Substitutions in a minibinder against a CdiI immunity protein domain

The target was the CdiI immunity protein domain-containing protein of Roseimicrobium gellanilyticum.

Target sequence: MPRNMLTFRKDRWQGNGWPSIDIDPAEARYFPRLLAHLIATYGAAPTSVVETLDGYIADLTLLGTEVQVLLDTWTFSFAMPDESVRDRLLAELEQLPAEYFEDAASFSSDCFEAKFRRLAD

Starting binder sequence: DDDDDDDDDGLRYLRLAVLFMFGFLLESASSDDLAERAEEIADEFLDGEDRKKIVDRYLDLVEEIAEAKGIPPKDFRVRQHQYVREQRKKLEQ

A model of the two together, with the target as the first chain:
């Protein structure tokens, strides 16, 4: 029986008007797993990853658009100016197996920091 | 080819990001009481207090500031993170 599977919703960031994908629950372990998925599947090119007081923010490029990712205690969301890319990513995320992001063995627990630190050089 | 691009100390980046987060709170605070609380929590962070001990007080403050501005807390946090990105970009010029 699935437990606490990620859900994805279409939305929009009010501050910049960017189409977004909102993710529940906002749990820190899913941040590096989402980034790993975007890199592996779409060739995402991260440009920065920043730890904050209660979470993380990241900037990356994929499919010809800038993407901004945030996770904090209340919020897990990513957004981009290109609505067509947002709609494609959402549809493809919804097609993944329900447990796709739950198998930690598919995502290195240290991959997030090591990979992004090297890219920051 | 040396230490200007060798900044892989996550603590230094964390401190800057967190200071920008508090800068946004100070800019957004509608009263001296809210601003004073933001400064107090920021000082505790800078003094090396355990983040777990200060995060709850920080989030209470974020909710109060967002509520005073009539902004849902999640929208307020998105704006805060955009402010952090903008401030970091200014430093990289």
């Amino acid at each position: 029986m699935p437990r606490n599977m990620l859900t994805f919703r279409k939305d929009r960031w009010q501050g910049n008007g960017w189409p977004s994908i909102d993710i529940d629950p906002a749990e820190a372990r899913y941040f590096p797993r989402l980034l790993a998925h975007l890199i592996a599947t779409y060739g995402a090119a991260p440009t920065s990853v920043v730890e904050t007081l209660d979470g993380y923010i990241a900037d990356l490029t994929l499919l010809g658009t800038e993407v901004q990712v945030l996770l904090d205690t209340w919020t897990f969301s990513f957004a981009m100016p290109d609505e067509s890319v947002r709609d494609r990513l959402l549809a493809e995320l919804e097609q993944l197996p329900a447990e796709y992001f739950e198998d930690a063995a598919s995502f290195s627990s240290d991959c997030f920091e090591a990979k992004f630190r090297r890219l920051a050089d | 080819d040396d230490d200007d691009d060798d900044d892989d100390d996550g603590l230094r980046y964390l401190r800057l990001a967190v200071l920008f987060m508090f800068g946004f709170l100070l800019e957004s605070a509608s009263s001296d009481d809210l601003a004073e609380r933001a400064e107090e929590i920021a000082d505790e962070f800078l003094d090396g207090e355990d983040r777990k001990k200060i995060v709850d007080r920080y989030l209470d403050l974020v909710e109060e500031i967002a509520e005073a501005k009539g902004i849902p807390p999640k929208d307020f946090r998105v704006r805060q993170h955009q402010y952090v990105r903008e401030q970091r970009k200014k430093l990289e010029q």

All structures and all effects reported here came from computation, not measurement.

1. The first variant combined L14Y and M21Q, and predicted affinity increased. In the binder's first helix, Tyr14 lay against target Glu51 and Thr52, as leucine had. Gln21 kept methionine's contact with target Thr52 and added a hydrogen bond to the Leu53 backbone. That bond may have helped, although neither substitution was tested alone. This variant became the template.

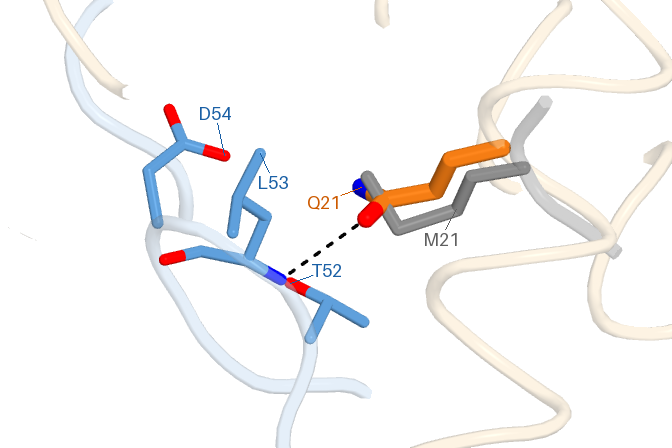
M21Q beside target Thr52, Leu53 and Asp54, with the old side chain gray, the new one orange and target residues blue. Each close-up shows one of several predicted models, with close polar atoms joined by dashes; a bond that most other predictions lack is treated as absent in the text.

2. With Q21D and R79Y, predicted affinity fell. The shorter Asp21 only grazed target Thr52 and Leu53, and the backbone hydrogen bond disappeared. Tyr79, in helix 4, gained contacts with target Gln14 and Gly15, but these apparently did not compensate. The template was kept.

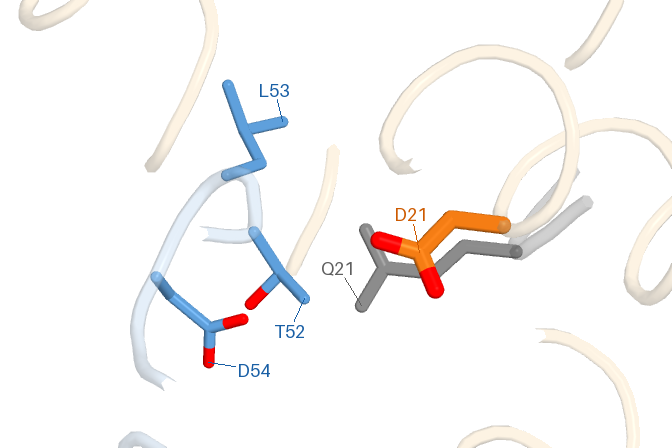
Q21D with target Thr52, Leu53 and Asp54.

3. Y58I, E63D, K74E and R85K together decreased predicted affinity sharply, and were discarded. No reliable binding arrangement emerged. In the template, binder Tyr58 rested on target Leu53, Lys74 touched Trp74, and Arg85 bonded to target Ala58, Asp59 and Gln68. Several supports had changed at once, so the loss could not be assigned.

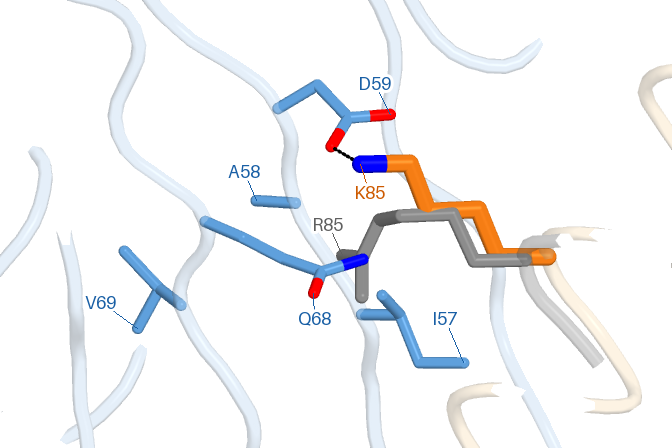
R85K with target Ile57, Ala58, Asp59, Gln68 and Val69.

4. The next variant carried D3Y, Q21V, R51S and V78M. Predicted affinity fell steeply, and none was retained. The binder shifted on the target. Ser51, in helix 3, lost arginine's salt bridge to target Glu51, and Val21 could not replace glutamine's hydrogen bond, so two likely polar anchors were gone. Met78 still met target Trp13, while Tyr3 made no lasting contact.

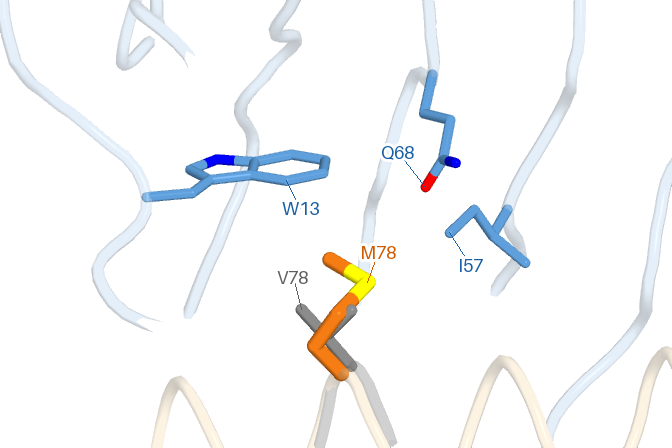
V78M with target Trp13, Ile57 and Gln68, the old binder superposed on the new pose.

5. A17R, Y58L, E63D and K74E produced a large decrease in predicted affinity, leaving the template in place. The binder's position could not be modelled with confidence. Arginine may have crowded the spot where binder Ala17 brushed target Val50, Glu51 and Thr52. However, variant 3 also contained E63D, K74E and a nonaromatic residue 58, so a shared cause was possible.

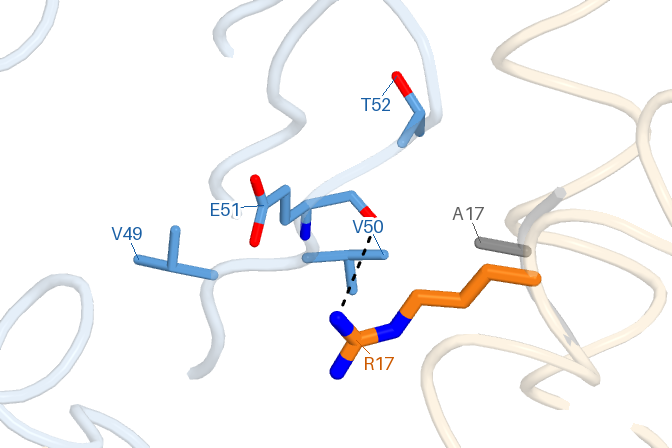
A17R with target Val49, Val50, Glu51 and Thr52.

6. Predicted affinity was essentially unchanged by F22L and V78I, which were not adopted. Binder Leu22 lost phenylalanine's contact with target Leu53, while Ile78 lay against target Trp13 as valine had. The Phe22 contact therefore seemed dispensable, at least in this combination.

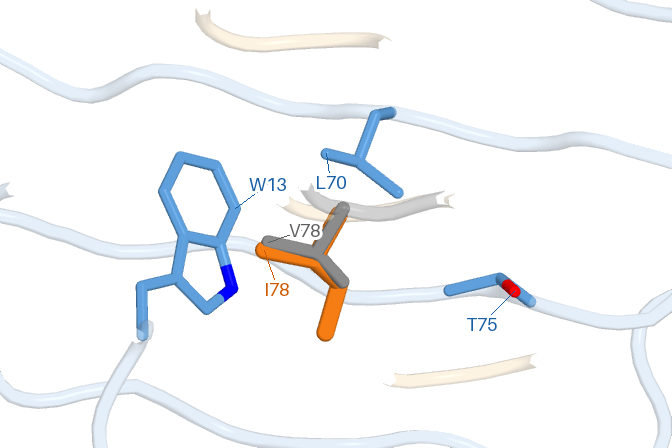
V78I with target Trp13, Leu70 and Thr75.

7. Q21P alone made predicted affinity fall sharply and was rejected. Pro21 touched target Leu53 but lost the hydrogen bond to its backbone, and binder Tyr14 and Val18 both came away from target Thr52. Proline lacks the backbone NH that a helix needs, so it probably disturbed helix 1 as well as removing the bond.

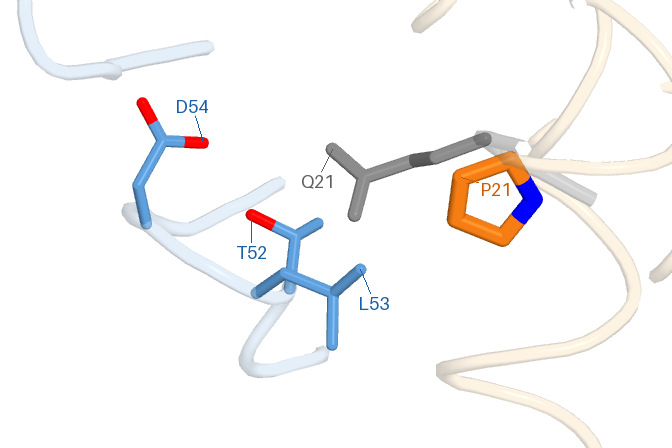
Q21P with target Thr52, Leu53 and Asp54.

8. When L59F and E63I were introduced, predicted affinity decreased, and the template stood. In helix 3, Phe59 kept leucine's contacts with target Thr73 and Trp74, and Ile63 engaged Trp74 more fully than glutamate had. The contacts did not explain the decrease, but extra hydrophobic bulk here brought no evident benefit.

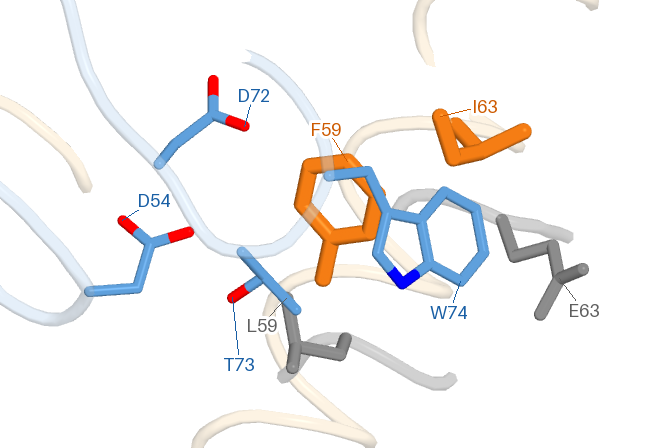
L59F and E63I with target Asp54, Asp72, Thr73 and Trp74.

9. A variant with D3T, V18M, K74H and H81M showed a large fall in predicted affinity and was dropped. Binder Met81 still covered target Ile57 and Leu70 but lacked histidine's hydrogen bond to Asp72. Binder His74 lost lysine's contact with target Trp74, Met18 kept valine's partners, and Thr3 stayed clear. Losing the Asp72 bond was one plausible cause, since a methionine side chain cannot donate to a carboxylate.

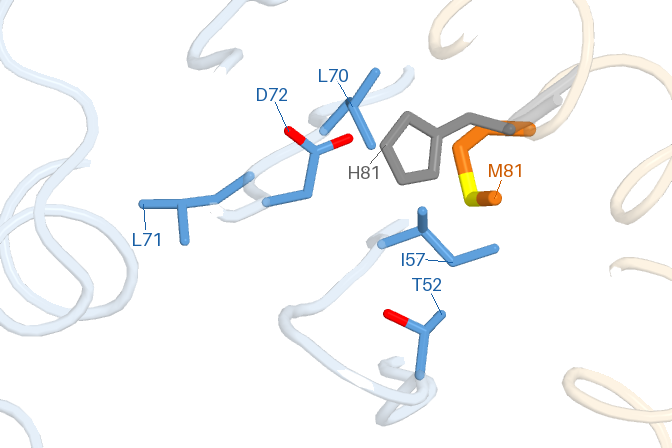
H81M with target Thr52, Ile57, Leu70, Leu71 and Asp72.

10. With D6P as the only substitution, predicted affinity rose. Neither aspartate nor proline at this position in the binder's N-terminal loop made a stable target contact, so the interface offered no direct explanation. Proline may have restrained the acidic tail or usefully reduced its charge. The variant became the new template.

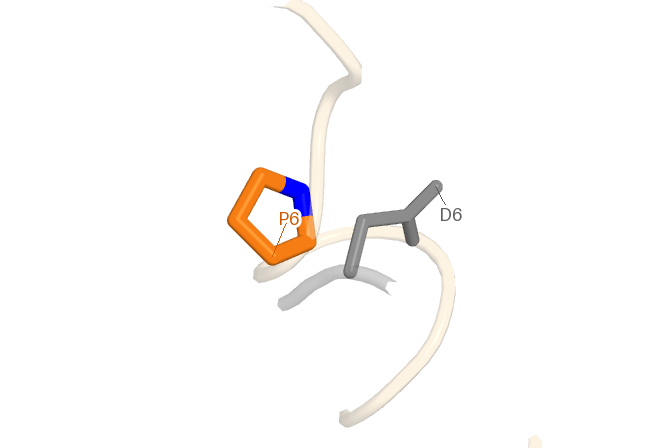
D6P, with the old binder superposed on the new pose and no target residue near enough to draw.

11. V62Y and R85Y decreased predicted affinity greatly and were not kept. Binder Tyr62 met target Trp74, as valine had. Tyr85, however, only skimmed target Ser48 and Asp59, giving up arginine's salt bridge to Asp59 and its hydrogen bonds to Gln68 and the Ala58 and Val69 backbones. A neutral ring was probably a poor replacement for a charged group able to donate several bonds.

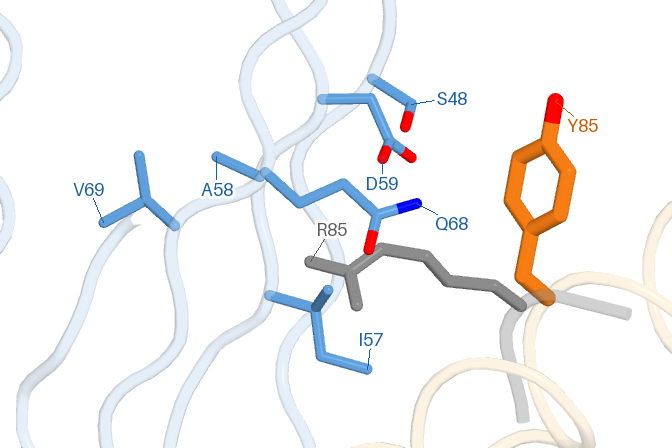
R85Y with target Ser48, Ile57, Ala58, Asp59, Gln68 and Val69.

12. Y13Q, Y14K, A17D and Y58Q were tested together, and predicted affinity fell markedly. Binder Gln13 lost tyrosine's contact with target Glu113. Lys14 formed a salt bridge with target Glu51 but gave up the ring's packing, including that on Thr52 and Arg118. Asp17 met target Val50 and Gln58 met Leu53, placing polar groups against nonpolar ones. The new charge pair apparently could not offset these changes, and the template was retained.

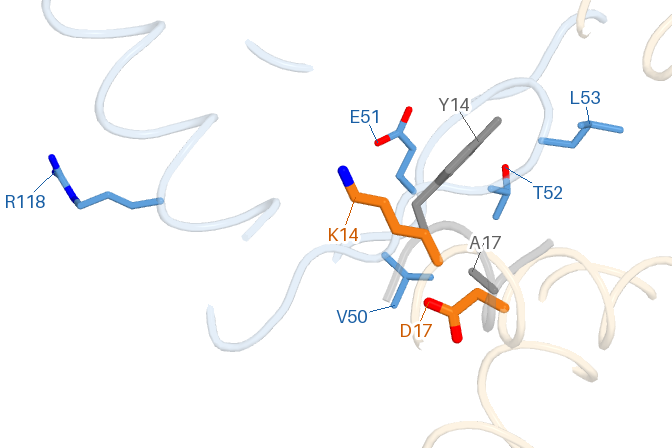
Y14K and A17D with target Val50, Glu51, Thr52, Leu53 and Arg118.

13. Y14W, V62F, K74L and Q82K also gave a large decrease in predicted affinity and were set aside. Binder Trp14 gained a hydrogen bond to the target Thr52 backbone, Phe62 remained on target Trp74, and Leu74 reached target Trp13 and Thr75. Lys82 lost glutamine's faint contacts. The binder moved, and its Arg77 left target Trp74, suggesting that the larger rings may have fitted only by displacing other contacts.

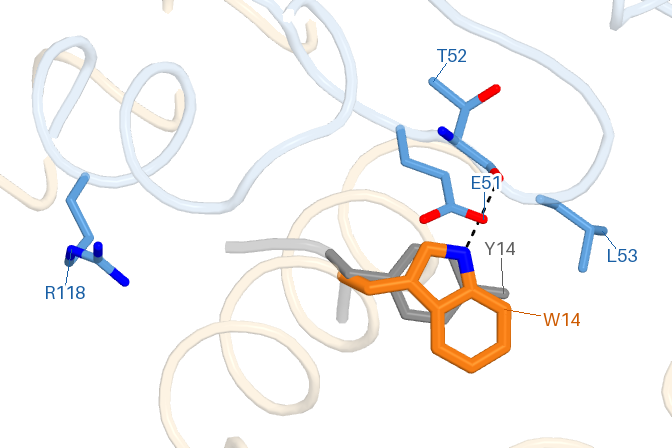
Y14W with target Glu51, Thr52, Leu53 and Arg118.

14. After R51A and L59F, predicted affinity fell steeply, so the template was unchanged. Binder Ala51 could not form arginine's salt bridge with target Glu51, and Phe59 touched target Trp74 but no longer Thr73. The fall exceeded that of variant 8, which shared L59F. Together with variant 4, this implicated Arg51 without isolating its effect.

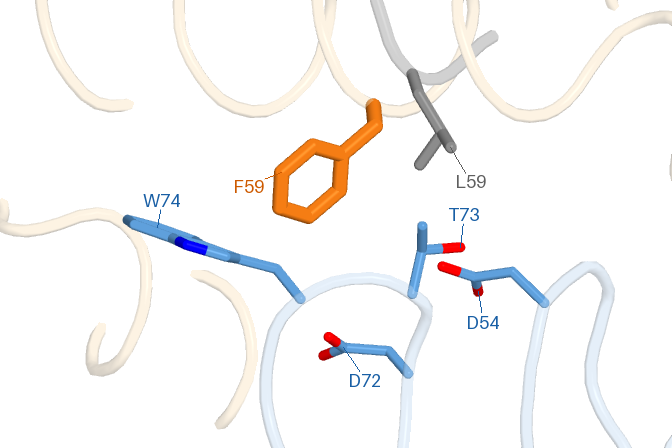
L59F with target Asp54, Asp72, Thr73 and Trp74.

15. The pair K74R and R77F caused a large decrease in predicted affinity and was not carried forward. Binder Arg74 gained a hydrogen bond to the target Trp74 backbone. Phe77 preserved packing on target Asp72 and Trp74 but lost the salt bridges to Asp54 and Asp72. Leaving these acids without a positive partner was the likelier cause.

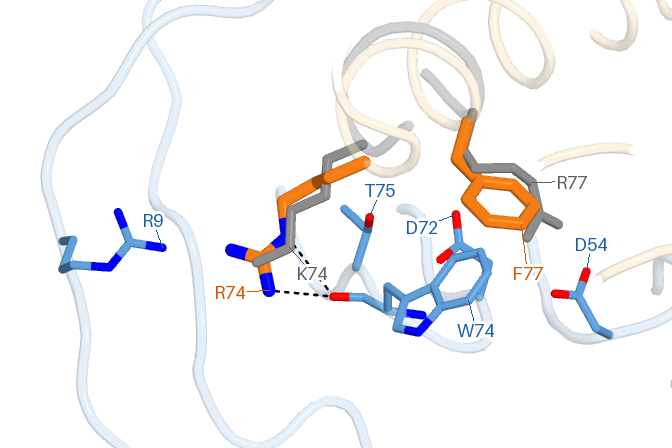
R77F and K74R with target Arg9, Asp54, Asp72, Trp74 and Thr75.

16. Y58F, P73I, D75N and R79L were combined, and predicted affinity increased. Binder Phe58, Ile73 and Asn75 kept their predecessors' contacts with target Leu53, Trp74 and Gln14, respectively, while Leu79 brushed Gly15. Binder Ile54 also gained contact with Leu53, and Arg51 bonded to the Thr52 backbone. A more hydrophobic setting for target Leu53 and Trp74 may have helped, though no single substitution could be credited. All four entered the template.

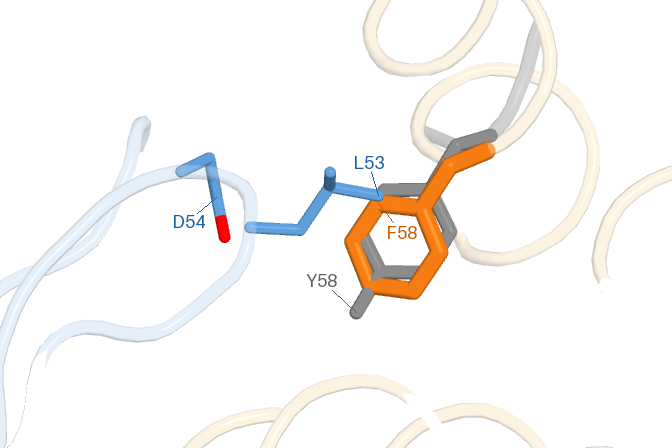
Y58F with target Leu53 and Asp54.

17. I54L left predicted affinity about level and was not adopted. Binder Leu54 lost isoleucine's contact with target Leu53, while Arg51 gained one and Val18 regained target Thr52. These small rearrangements may have cancelled out.

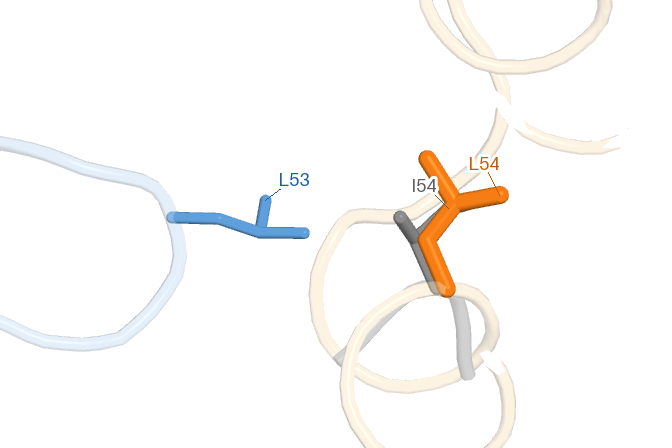
I54L with target Leu53.

Variant 16 was the best design overall, carrying D6P, L14Y, M21Q, Y58F, P73I, D75N and R79L. Its predicted affinity was far above that of the starting binder, and its interface was modelled with confidence.

Final binder sequence: DDDDDPDDDGLRYYRLAVLFQFGFLLESASSDDLAERAEEIADEFLDGEDRKKIVDRFLDLVEEIAEAKGIPIKNFRVLQHQYVREQRKKLEQ

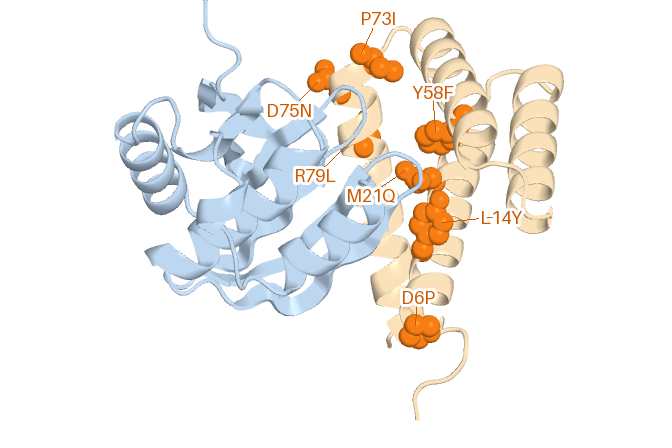
The final complex, with the target pale blue, the binder pale orange and side chains that differ from the start as orange spheres.

The predictions favored hydrophobic packing around two target residues. Leu53 was surrounded by binder Val18, Phe22, Ile54, Val55 and Phe58, although the contacts at 22 and 54 appeared dispensable. Target Trp74 was met by binder Leu59, Val62 and Ile73, among others, and variants with aromatic rings at 59 or 62 all had lower predicted affinity. On helix 1, the favored residues were tyrosine at 14, against target Glu51 and Thr52, and glutamine at 21, bonding to the Leu53 backbone.

The predictions also favored matching the target's acids with positive or hydrogen-bonding side chains: binder Arg51 for target Glu51, Arg77 for Asp54 and Asp72, His81 for Asp72, and Arg85 for Asp59 and Glu66. Every variant replacing one of these lost much predicted affinity, though each carried other substitutions too. Proline was favored at loop position 6 but was a residue to avoid at helical position 21. Nonaromatic residues at 58, charged residues at 17 and the E63D and K74E pair were also disfavored, on the weaker evidence of combined substitutions.